# Fitting a nanobody to a Rhodospirillales transcriptional regulator

How does a binder grip a surface where greasy leucines lie among charged side chains and exposed backbone? Covering a leucine sheds water favorably, but covering a polar group carries a cost unless the binder supplies a partner for it. This site, formed by helices and loops of a transcriptional regulator from Rhodospirillales, poses both problems at once.

The target sequence: MTDTPNPIDIQVGARVKLRRQLLGLSQTDLADSLGLTFQQVQKYEKGTNRVSASKLYQLSQTLDVPVAFFFDGLGGEAAETAEVPALTADAVRLVAAFETIHDQAIRAQVVQITRAISAAQPAAVDERLVSAARQAAE

The starting nanobody: QVQLQESGGGLVQAGGSLRLSCAASGSIAEFNSLTWYRQAPGKQREWVATMLVTGKTNYASSVEGRFTLSRDNAKNTVYLQMNSLKPEDTAVYYCNLYIDGKKYWGQGTQVTVSS

Here is the predicted structure of the unmutated complex.
């Protein structure tokens, strides 16, 4: 039955949600395009209702992605626990810009640079002068 | 900040054509999506058509084959060509631009199709 959502269904749903949000479509907009209720789309996005192969194909056409897009990221343990948060406005801008890059090697470089910046990011340290206050307390 | 202005609405007889424009006050060089909605009196807003960043267009089944989206980036304008209009197409038409993670709405333009 549906006691434990299938991790694959959860990932597919998260990818549907991600792409829909990137395009600025509401759940109702997507449901209308598919001939579904928004509650059905909501369940697809949560992974609590499986997407049939025919609906998955319709989703790929409506959201303008290959069907394989919905399976990206499968096989990682993080996929089972990941929730797709609402994207911040700057995250949407970044993804939209990235999607205009067609060269695979350049796309890989952008991802690598972003990861390196994230790992070296000093902004979290700047707001966290807690180490200085902690030293003063000791 | 982008402001949108719809135009091109009006009264037309069934079978006629209109071209709606959605003109932006600023650059729309790279939008995520642009969507036309319509709302008839006493009804909920209805999705009509969407143009995606790739240029792909999707249309509601009620308008497919009759309505066509196009854009002119030099004029910062997106068009909705509406052919073979029916009385059921009577509504206020709104454009919605999704760019830089924000949605912008126009004021709407009235389309009235008489039989």
């Amino acid at each position: 039955m549906t006691d434990t959502p299938n991790p694959i269904d959860i990932q597919v749903g998260a990818r549907v949600k991600l792409r829909r949000q990137l395009l600025g479509l509401s759940q109702t907009d997507l449901a209308d395009s598919l001939g579904l209720t928004f509650q059905q789309v909501q369940k697809y996005e949560k992974g609590t209702n499986r997407v049939s192969a025919s609906k998955l194909y319709q989703l790929s056409q409506t959201l303008d992605v290959p069907v394989a897009f919905f399976f990206d990221g499968l096989g990682g343990e993080a996929a089972e626990t990941a929730e797709v948060p609402a994207l911040t406005a700057d995250a949407v801008r970044l993804v939209a810009a990235f999607e205009t890059i067609h060269d695979q090697a350049i796309r890989a470089q952008v991802v690598q640079i972003t990861r390196a910046i994230s790992a070296a990011q000093p902004a979290a340290v700047d707001e966290r002068l807690v180490s200085a206050a902690r030293q003063a307390a000791e | 900040q982008v402001q949108l202005q719809e135009s091109g609405g009006g009264l037309v007889q069934a079978g006629g054509s209109l071209r709606l424009s959605c003109a932006a006050s600023g650059s729309i060089a790279e939008f995520n999506s642009l969507t036309w909605y319509r709302q008839a009196p006493g009804k909920q807003r209805e999705w009509v058509a969407t143009m995606l960043v790739t240029g792909k267009t999707n249309y509601a089944s009620s308008v497919e084959g009759r309505f066509t989206l196009s854009r002119d980036n030099a004029k910062n304008t997106v068009y909705l060509q509406m052919n073979s209009l029916k009385p059921e197409d009577t509504a206020v038409y709104y454009c919605n631009l999704y760019i830089d993670g924000k949605k912008y709405w126009g004021q709407g333009t009235q389309v009235t199709v008489s039989s």

Every structure and binding effect described here is computed, and none is measured. Residues are numbered sequentially along each chain, without an antibody numbering scheme. Each round makes replacements in the parent, the best nanobody so far.

At the start, the binder's three CDR loops gather around the target's Q21–G24 stretch and reach out to its Q61, T62, D64 and R93. In the binder's framework, Y37 hydrogen-bonds to target D29, and W47 rests against target S33.

## Round 1: N58→T, Y98→Q, K103→Q

What happens when threonine enters CDR2 and two glutamines enter CDR3? The variant is predicted to bind worse, and the parent stays.

In the parent, binder N58, Y98 and K103 hydrogen-bond to the backbone of target T62, Q21 and G24, respectively, and the tyrosine also covers target L22–G24. The variant has no reliable pose. Its new side chains can all form hydrogen bonds but may lack the necessary reach or shape, and we cannot single one out.

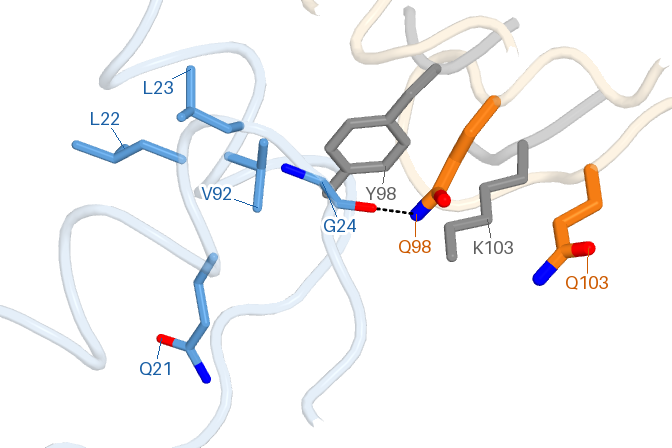
Y98→Q and K103→Q near target Q21–G24 and V92, with old side chains gray, new ones orange and target residues blue. These views use one predicted model apiece and draw its polar contacts as dashes; the text follows the consensus of the predictions, so the two can differ.

## Round 2: N32→A, T50→P, K103→E

How do alanine, proline and a charge reversal fare together? They are predicted to be damaging and are dropped.

Binder N32 only grazes target L22, L23, V92 and A96, while binder T50 brushes target L25. Glutamate at 103 cannot donate lysine's hydrogen bond to the target's G24 backbone, and proline may distort its strand. Either could explain why no convincing pose emerges.

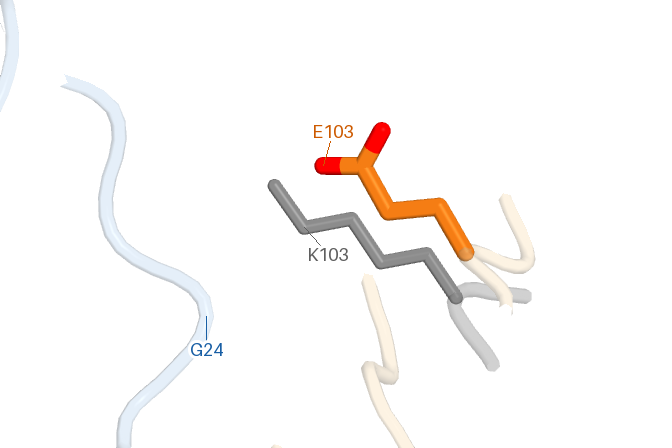
K103→E beside target G24, with the variant laid onto the parent's pose.

## Round 3: L52→M

Can one hydrophobic side chain stand in for another in CDR2? Here methionine is predicted to bind worse, so leucine remains.

Binder L52 lies against target L23 and D64, whereas the methionine variant cannot be placed with confidence. A compact, branched side chain may fill this space better than a long, flexible one.

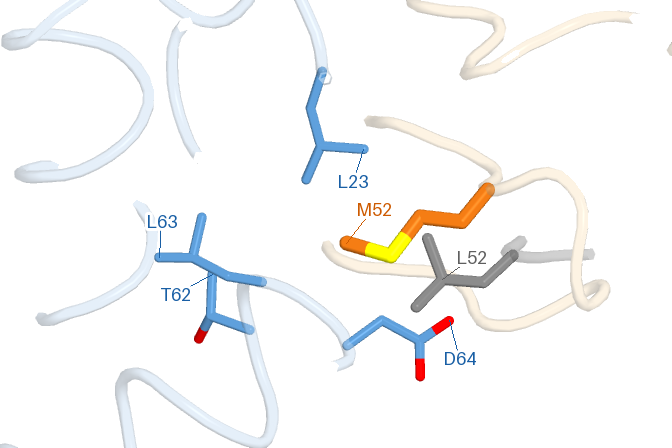
L52→M near target L23, T62, L63 and D64.

## Round 4: Y98→F

What does removing one hydroxyl from CDR3 do? The phenylalanine variant is predicted to bind better and becomes the parent.

The ring gives up its hydrogen bond to the target's Q21 backbone and its packing against target L22, but still covers target L23 and G24. Perhaps that bond does not repay the cost of stripping water from the hydroxyl. Counting contacts would mislead us here.

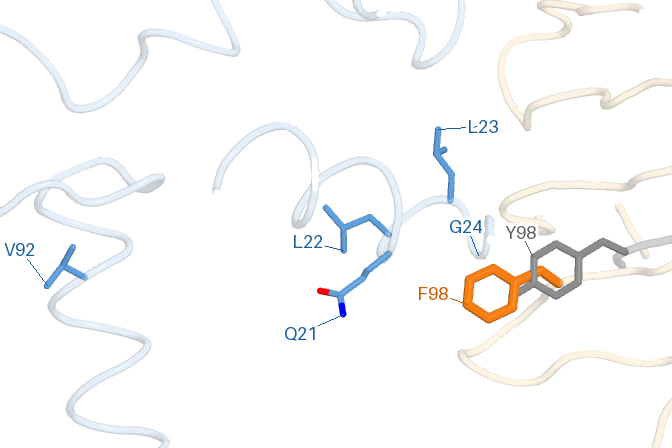
Y98→F beside target Q21–G24 and V92.

## Round 5: F98→D

What about aspartate at the same position? It is predicted to be severely damaging, and F98 stays.

The ring that covers target L23 and G24 is gone, and no trustworthy pose remains. A short carboxylate is probably a poor match for a leucine and nearby backbone carbonyls.

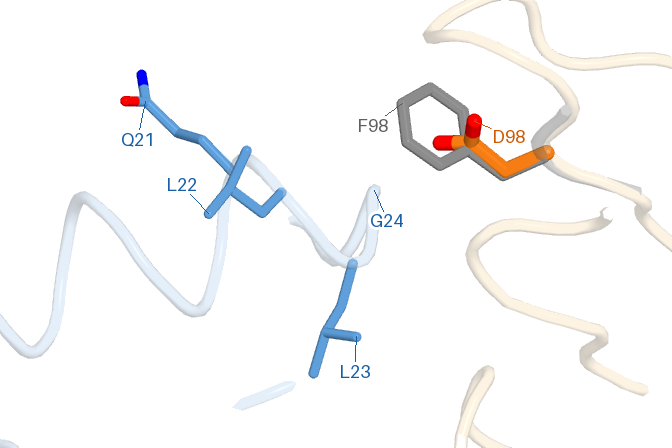
F98→D near target Q21–G24, with the variant overlaid on the parent's pose.

## Round 6: S33→N, D100→Y, K103→L

How does the binder respond to asparagine in CDR1 with tyrosine and leucine in CDR3? It is predicted to bind far worse, leaving the parent unchanged.

Binder S33 and K103 hydrogen-bond to the backbone of target L23 and G24, while D100 has no steady contact in this parent. Leucine's side chain cannot hydrogen-bond, and asparagine may crowd the serine's place. With the variant's pose uncertain, these remain guesses.

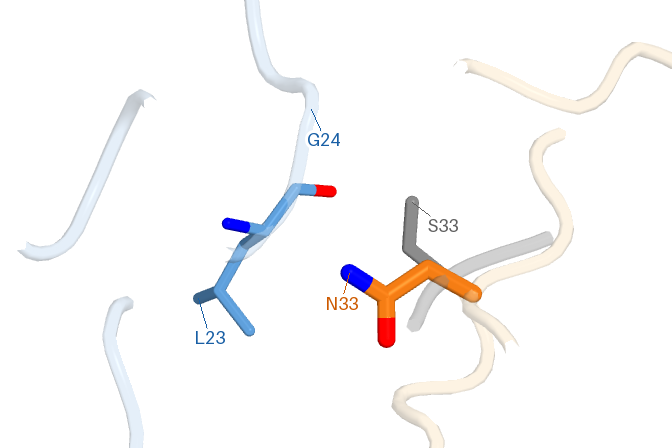
S33→N near target L23 and G24, with the variant laid onto the parent's pose.

## Round 7: E30→N

Does removing a negative charge from CDR1 matter? The replacement is predicted to be tolerated, with no clear gain, and is not kept.

Neither side chain touches the target steadily, which fits the unchanged outcome. Elsewhere, binder K56 gains packing against target Q61, without evident benefit.

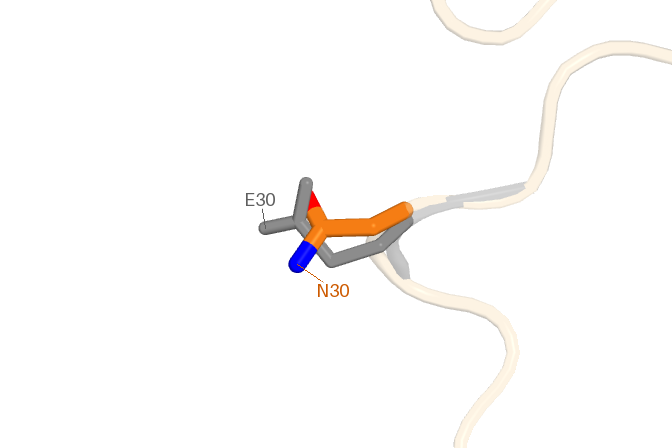
E30→N, with the parent laid onto the new pose and no target residue close enough to draw.

## Round 8: F98→W

What does a larger aromatic ring do at 98? Tryptophan is predicted to bind much worse, so phenylalanine is retained.

The parent's fit over target L23 and G24 gives way to an uncertain pose. Since tryptophan is also hydrophobic and aromatic, its bulk is the likely difficulty.

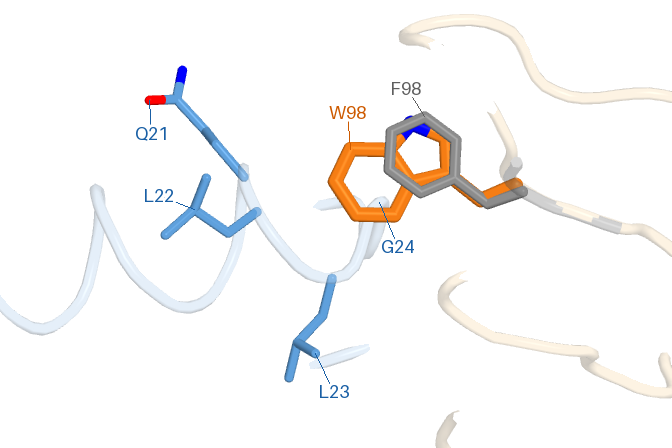
F98→W near target Q21–G24, with the variant overlaid on the parent's pose.

## Round 9: S33→D, F98→W, D100→Y

And if tryptophan comes with aspartate at 33 and tyrosine at 100? The combination is predicted to be heavily damaging and is set aside.

Again there is no dependable pose. Aspartate lacks the hydroxyl with which binder S33 can bond to the target's L23 backbone, and tyrosine replaces a residue without steady contacts. Tryptophan alone already brings a large predicted loss, so we learn little about its companions.

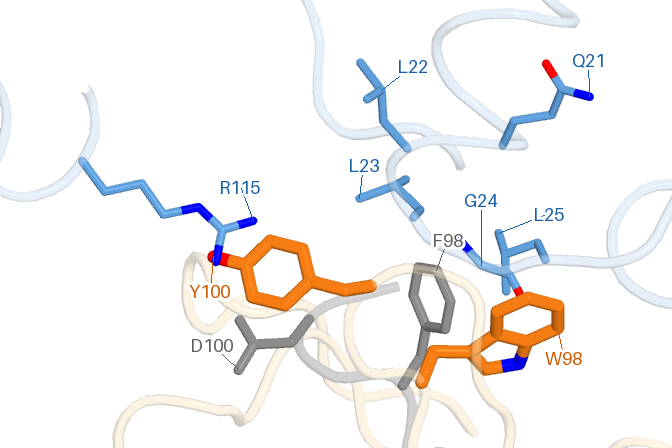
F98→W and D100→Y with target Q21–L25 and R115, the variant laid onto the parent's pose.

## Round 10: K56→I, N58→L, D100→E

What follows from two hydrophobic replacements in CDR2 and a longer acid in CDR3? This variant is predicted to bind far worse, and the parent stands.

Binder K56 and N58 hydrogen-bond to the backbone of target Q61 and T62, and K56 also lies against target D64. Isoleucine and leucine cannot supply such bonds, which may be why the pose is unresolved. The effect of glutamate, at a position with no steady contact, cannot be separated.

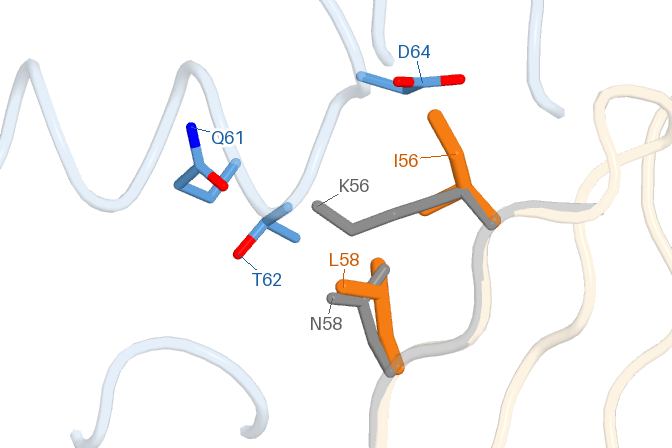
K56→I and N58→L near target Q61, T62 and D64, with the variant overlaid on the parent's pose.

## Round 11: N32→Y, K56→S, D100→W

How do two large rings and a small serine fare? Together they are predicted to be very damaging, and none is kept.

In this parent, binder N32 hydrogen-bonds to the target's L22 backbone. Tyrosine may not fit there, serine probably cannot match lysine's reach to target Q61, and tryptophan adds bulk at 100. No credible pose is available to distinguish these possibilities.

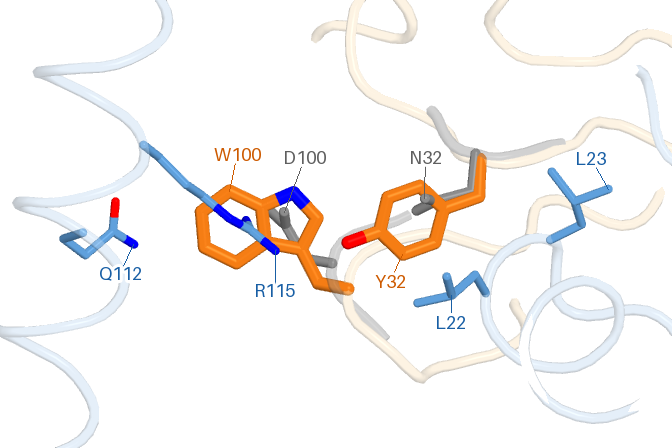
N32→Y and D100→W with target L22, L23, Q112 and R115, the variant laid onto the parent's pose.

## Round 12: N32→Q, D100→L, K102→D

What if an amide lengthens, an acid becomes leucine and a lysine becomes an acid? The variant is predicted to bind better and is the new parent.

Binder K102 has no steady contact, but D102 forms a salt bridge with target R93. Binder L100 lightly touches target R93, A96 and A97, offering nonpolar surface to the alanines. Binder Q32 loses the bond to target L22 and only skims target L22, L23 and A96. The charge pair is an appealing explanation, although the replacements must share the credit.

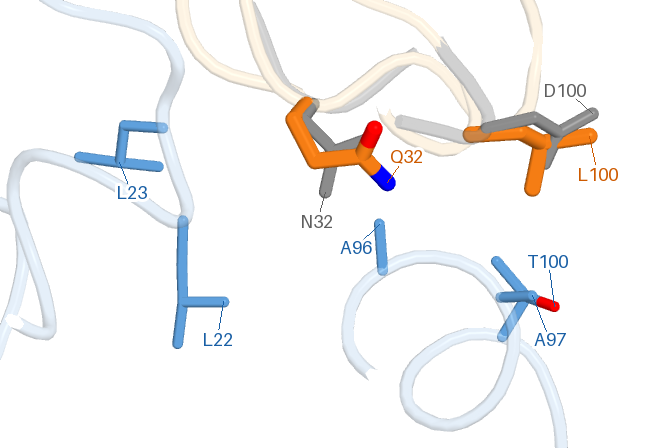
N32→Q and D100→L near target L22, L23, A96, A97 and T100, with the preceding parent laid onto the new pose.

## Round 13: K56→N, L100→I, D102→A

What do asparagine, isoleucine and alanine do at these positions? They are predicted to be strongly damaging, so the parent stays.

Binder A102 barely reaches target R93, and the salt bridge disappears. Binder N56 still hydrogen-bonds to target Q61, through that residue's backbone, but loses lysine's packing on target D64. Binder I100 makes the same light contacts as leucine. The losses suggest that the charged residues matter, without telling us which matters more.

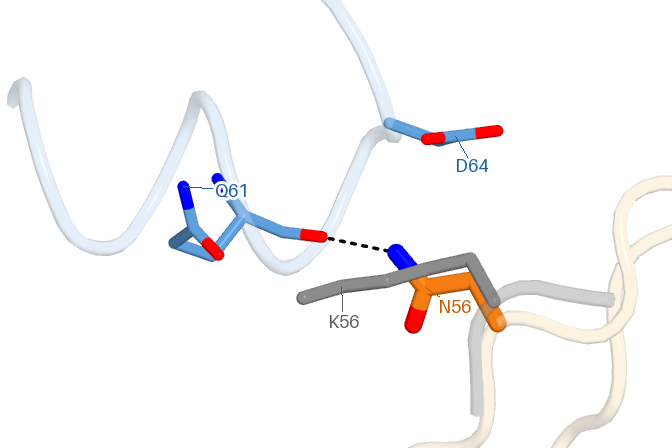
K56→N beside target Q61 and D64.

## Round 14: K103→R

Does it matter which base occupies 103? Arginine is predicted to bind about as well as lysine, and the parent is unchanged.

Both side chains lie against target G24 and hydrogen-bond to its backbone, as suits long, positively charged donors. Binder Q32 also settles against target L23, with no clear advantage.

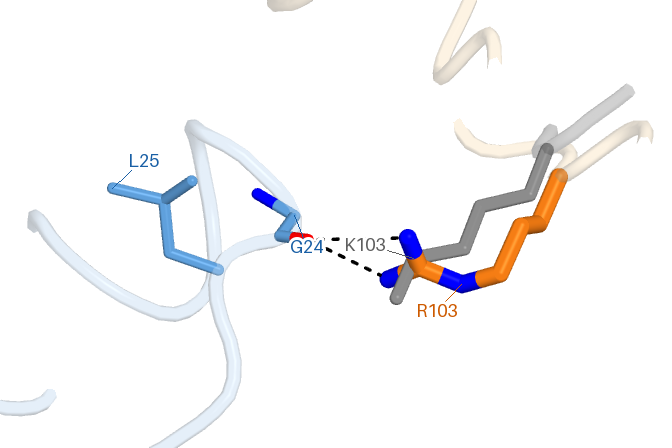
K103→R beside target G24 and L25.

## Round 15: E30→V, F98→Y, L100→F

What happens when tyrosine returns alongside valine and phenylalanine? The design is predicted to bind much worse and is discarded.

Binder Y98 regains its bond to the target's Q21 backbone, binder F100 rests on target A97, and binder V30 grazes target T100. These added contacts do not explain the loss. The result agrees with round 4's preference for F98, though the other replacements may contribute.

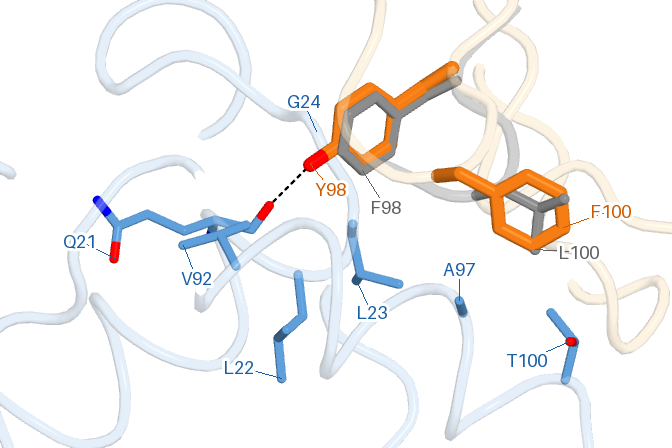
F98→Y and L100→F near target Q21–G24, V92, A97 and T100.

## Round 16: S33→A, F98→Y, L100→I

And tyrosine with alanine at 33 and isoleucine at 100? This set is predicted to be severely damaging and is not carried forward.

No pose is secure. Alanine removes the hydroxyl available to bond with the target's L23 backbone, tyrosine restores the one disfavored in round 4, and isoleucine reshapes a light contact with target R93, A96 and A97. Any of them could contribute.

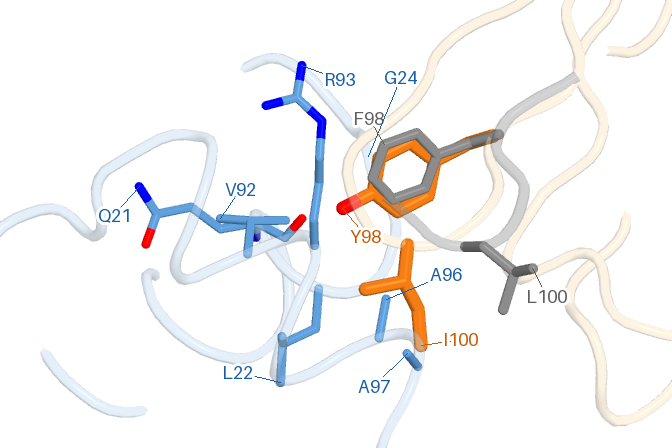
F98→Y and L100→I near target Q21, L22, G24, V92, R93, A96 and A97, with the variant overlaid on the parent's pose.

## Round 17: F98→N

How does a small, neutral amide do at 98? Asparagine is predicted to bind far worse, and F98 remains.

Without the ring over target L23 and G24, the binder has no well-defined placement. Asparagine fares poorly much as aspartate does, suggesting that lost nonpolar surface is costly even without an added charge.

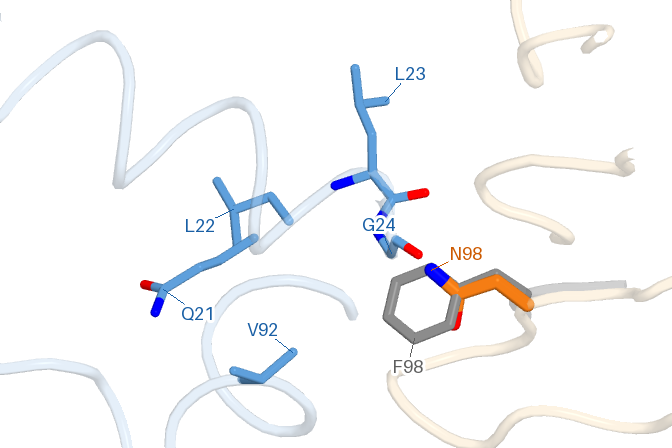
F98→N near target Q21–G24 and V92.

## Round 18: V53→G, I99→L, K103→R

What happens when arginine at 103 comes with glycine in CDR2 and leucine in CDR3? The trio is predicted to be advantageous, and this variant becomes the parent.

Binder R103 keeps the hydrogen bond to the target's G24 backbone but not the packing, and binder Q32 again settles on target L23. Positions 53 and 99 make no steady contact before or after. Arginine alone was neutral, so the contacts leave the gain unexplained; a change in loop shape is one possibility.

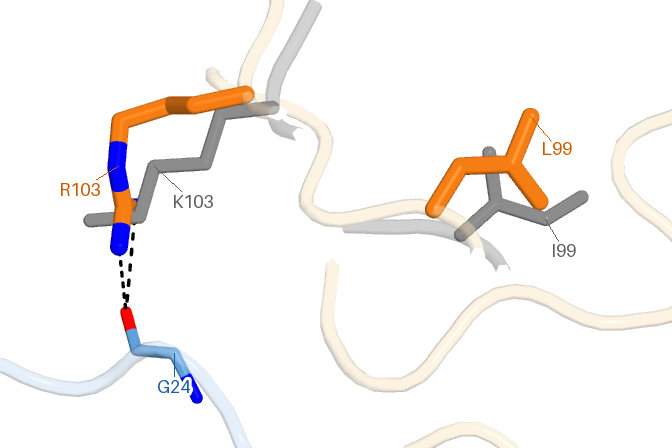
K103→R and I99→L, shown with target G24.

## What does this target want from a binder?

The best design overall comes from round 18 and carries N32→Q, V53→G, Y98→F, I99→L, D100→L, K102→D and K103→R. It is predicted to bind far better than the starting nanobody, although its modelled interface is only moderately certain.

Its sequence: QVQLQESGGGLVQAGGSLRLSCAASGSIAEFQSLTWYRQAPGKQREWVATMLGTGKTNYASSVEGRFTLSRDNAKNTVYLQMNSLKPEDTAVYYCNLFLLGDRYWGQGTQVTVSS

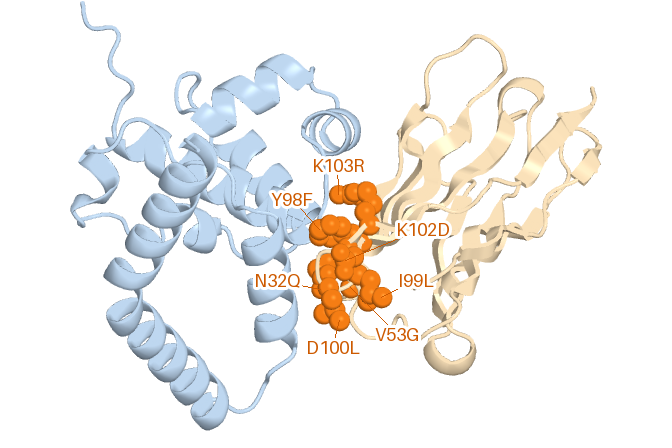
The final complex, with the target pale blue, the binder pale orange and side chains that differ from the start as orange spheres.

The predictions favor close-fitting nonpolar cover for target L23. The clearest evidence is for phenylalanine at binder 98, which also touches target G24 and V92 in the final model, and for leucine at binder 52. Binder Q32 joins them against the same target leucine.

Around this center, the predictions favor polar partners for the target's backbone: binder S33 for target L23, lysine or arginine at binder 103 for target G24, and binder K56 and N58 for target Q61 and T62. On the neighboring helix, they favor binder D102 opposite target R93 and binder L100 against target A96. Apart from the lysine–arginine exchange, these preferences rest on grouped replacements and are less certain. Binder Y37, W47 and T54 contact target D29, D32/S33 and D64, respectively, but are never varied.

The predictions argue against tyrosine, tryptophan or small polar residues at binder 98, against methionine at 52 and, more tentatively, against removing the backbone hydrogen bonds or the salt bridge.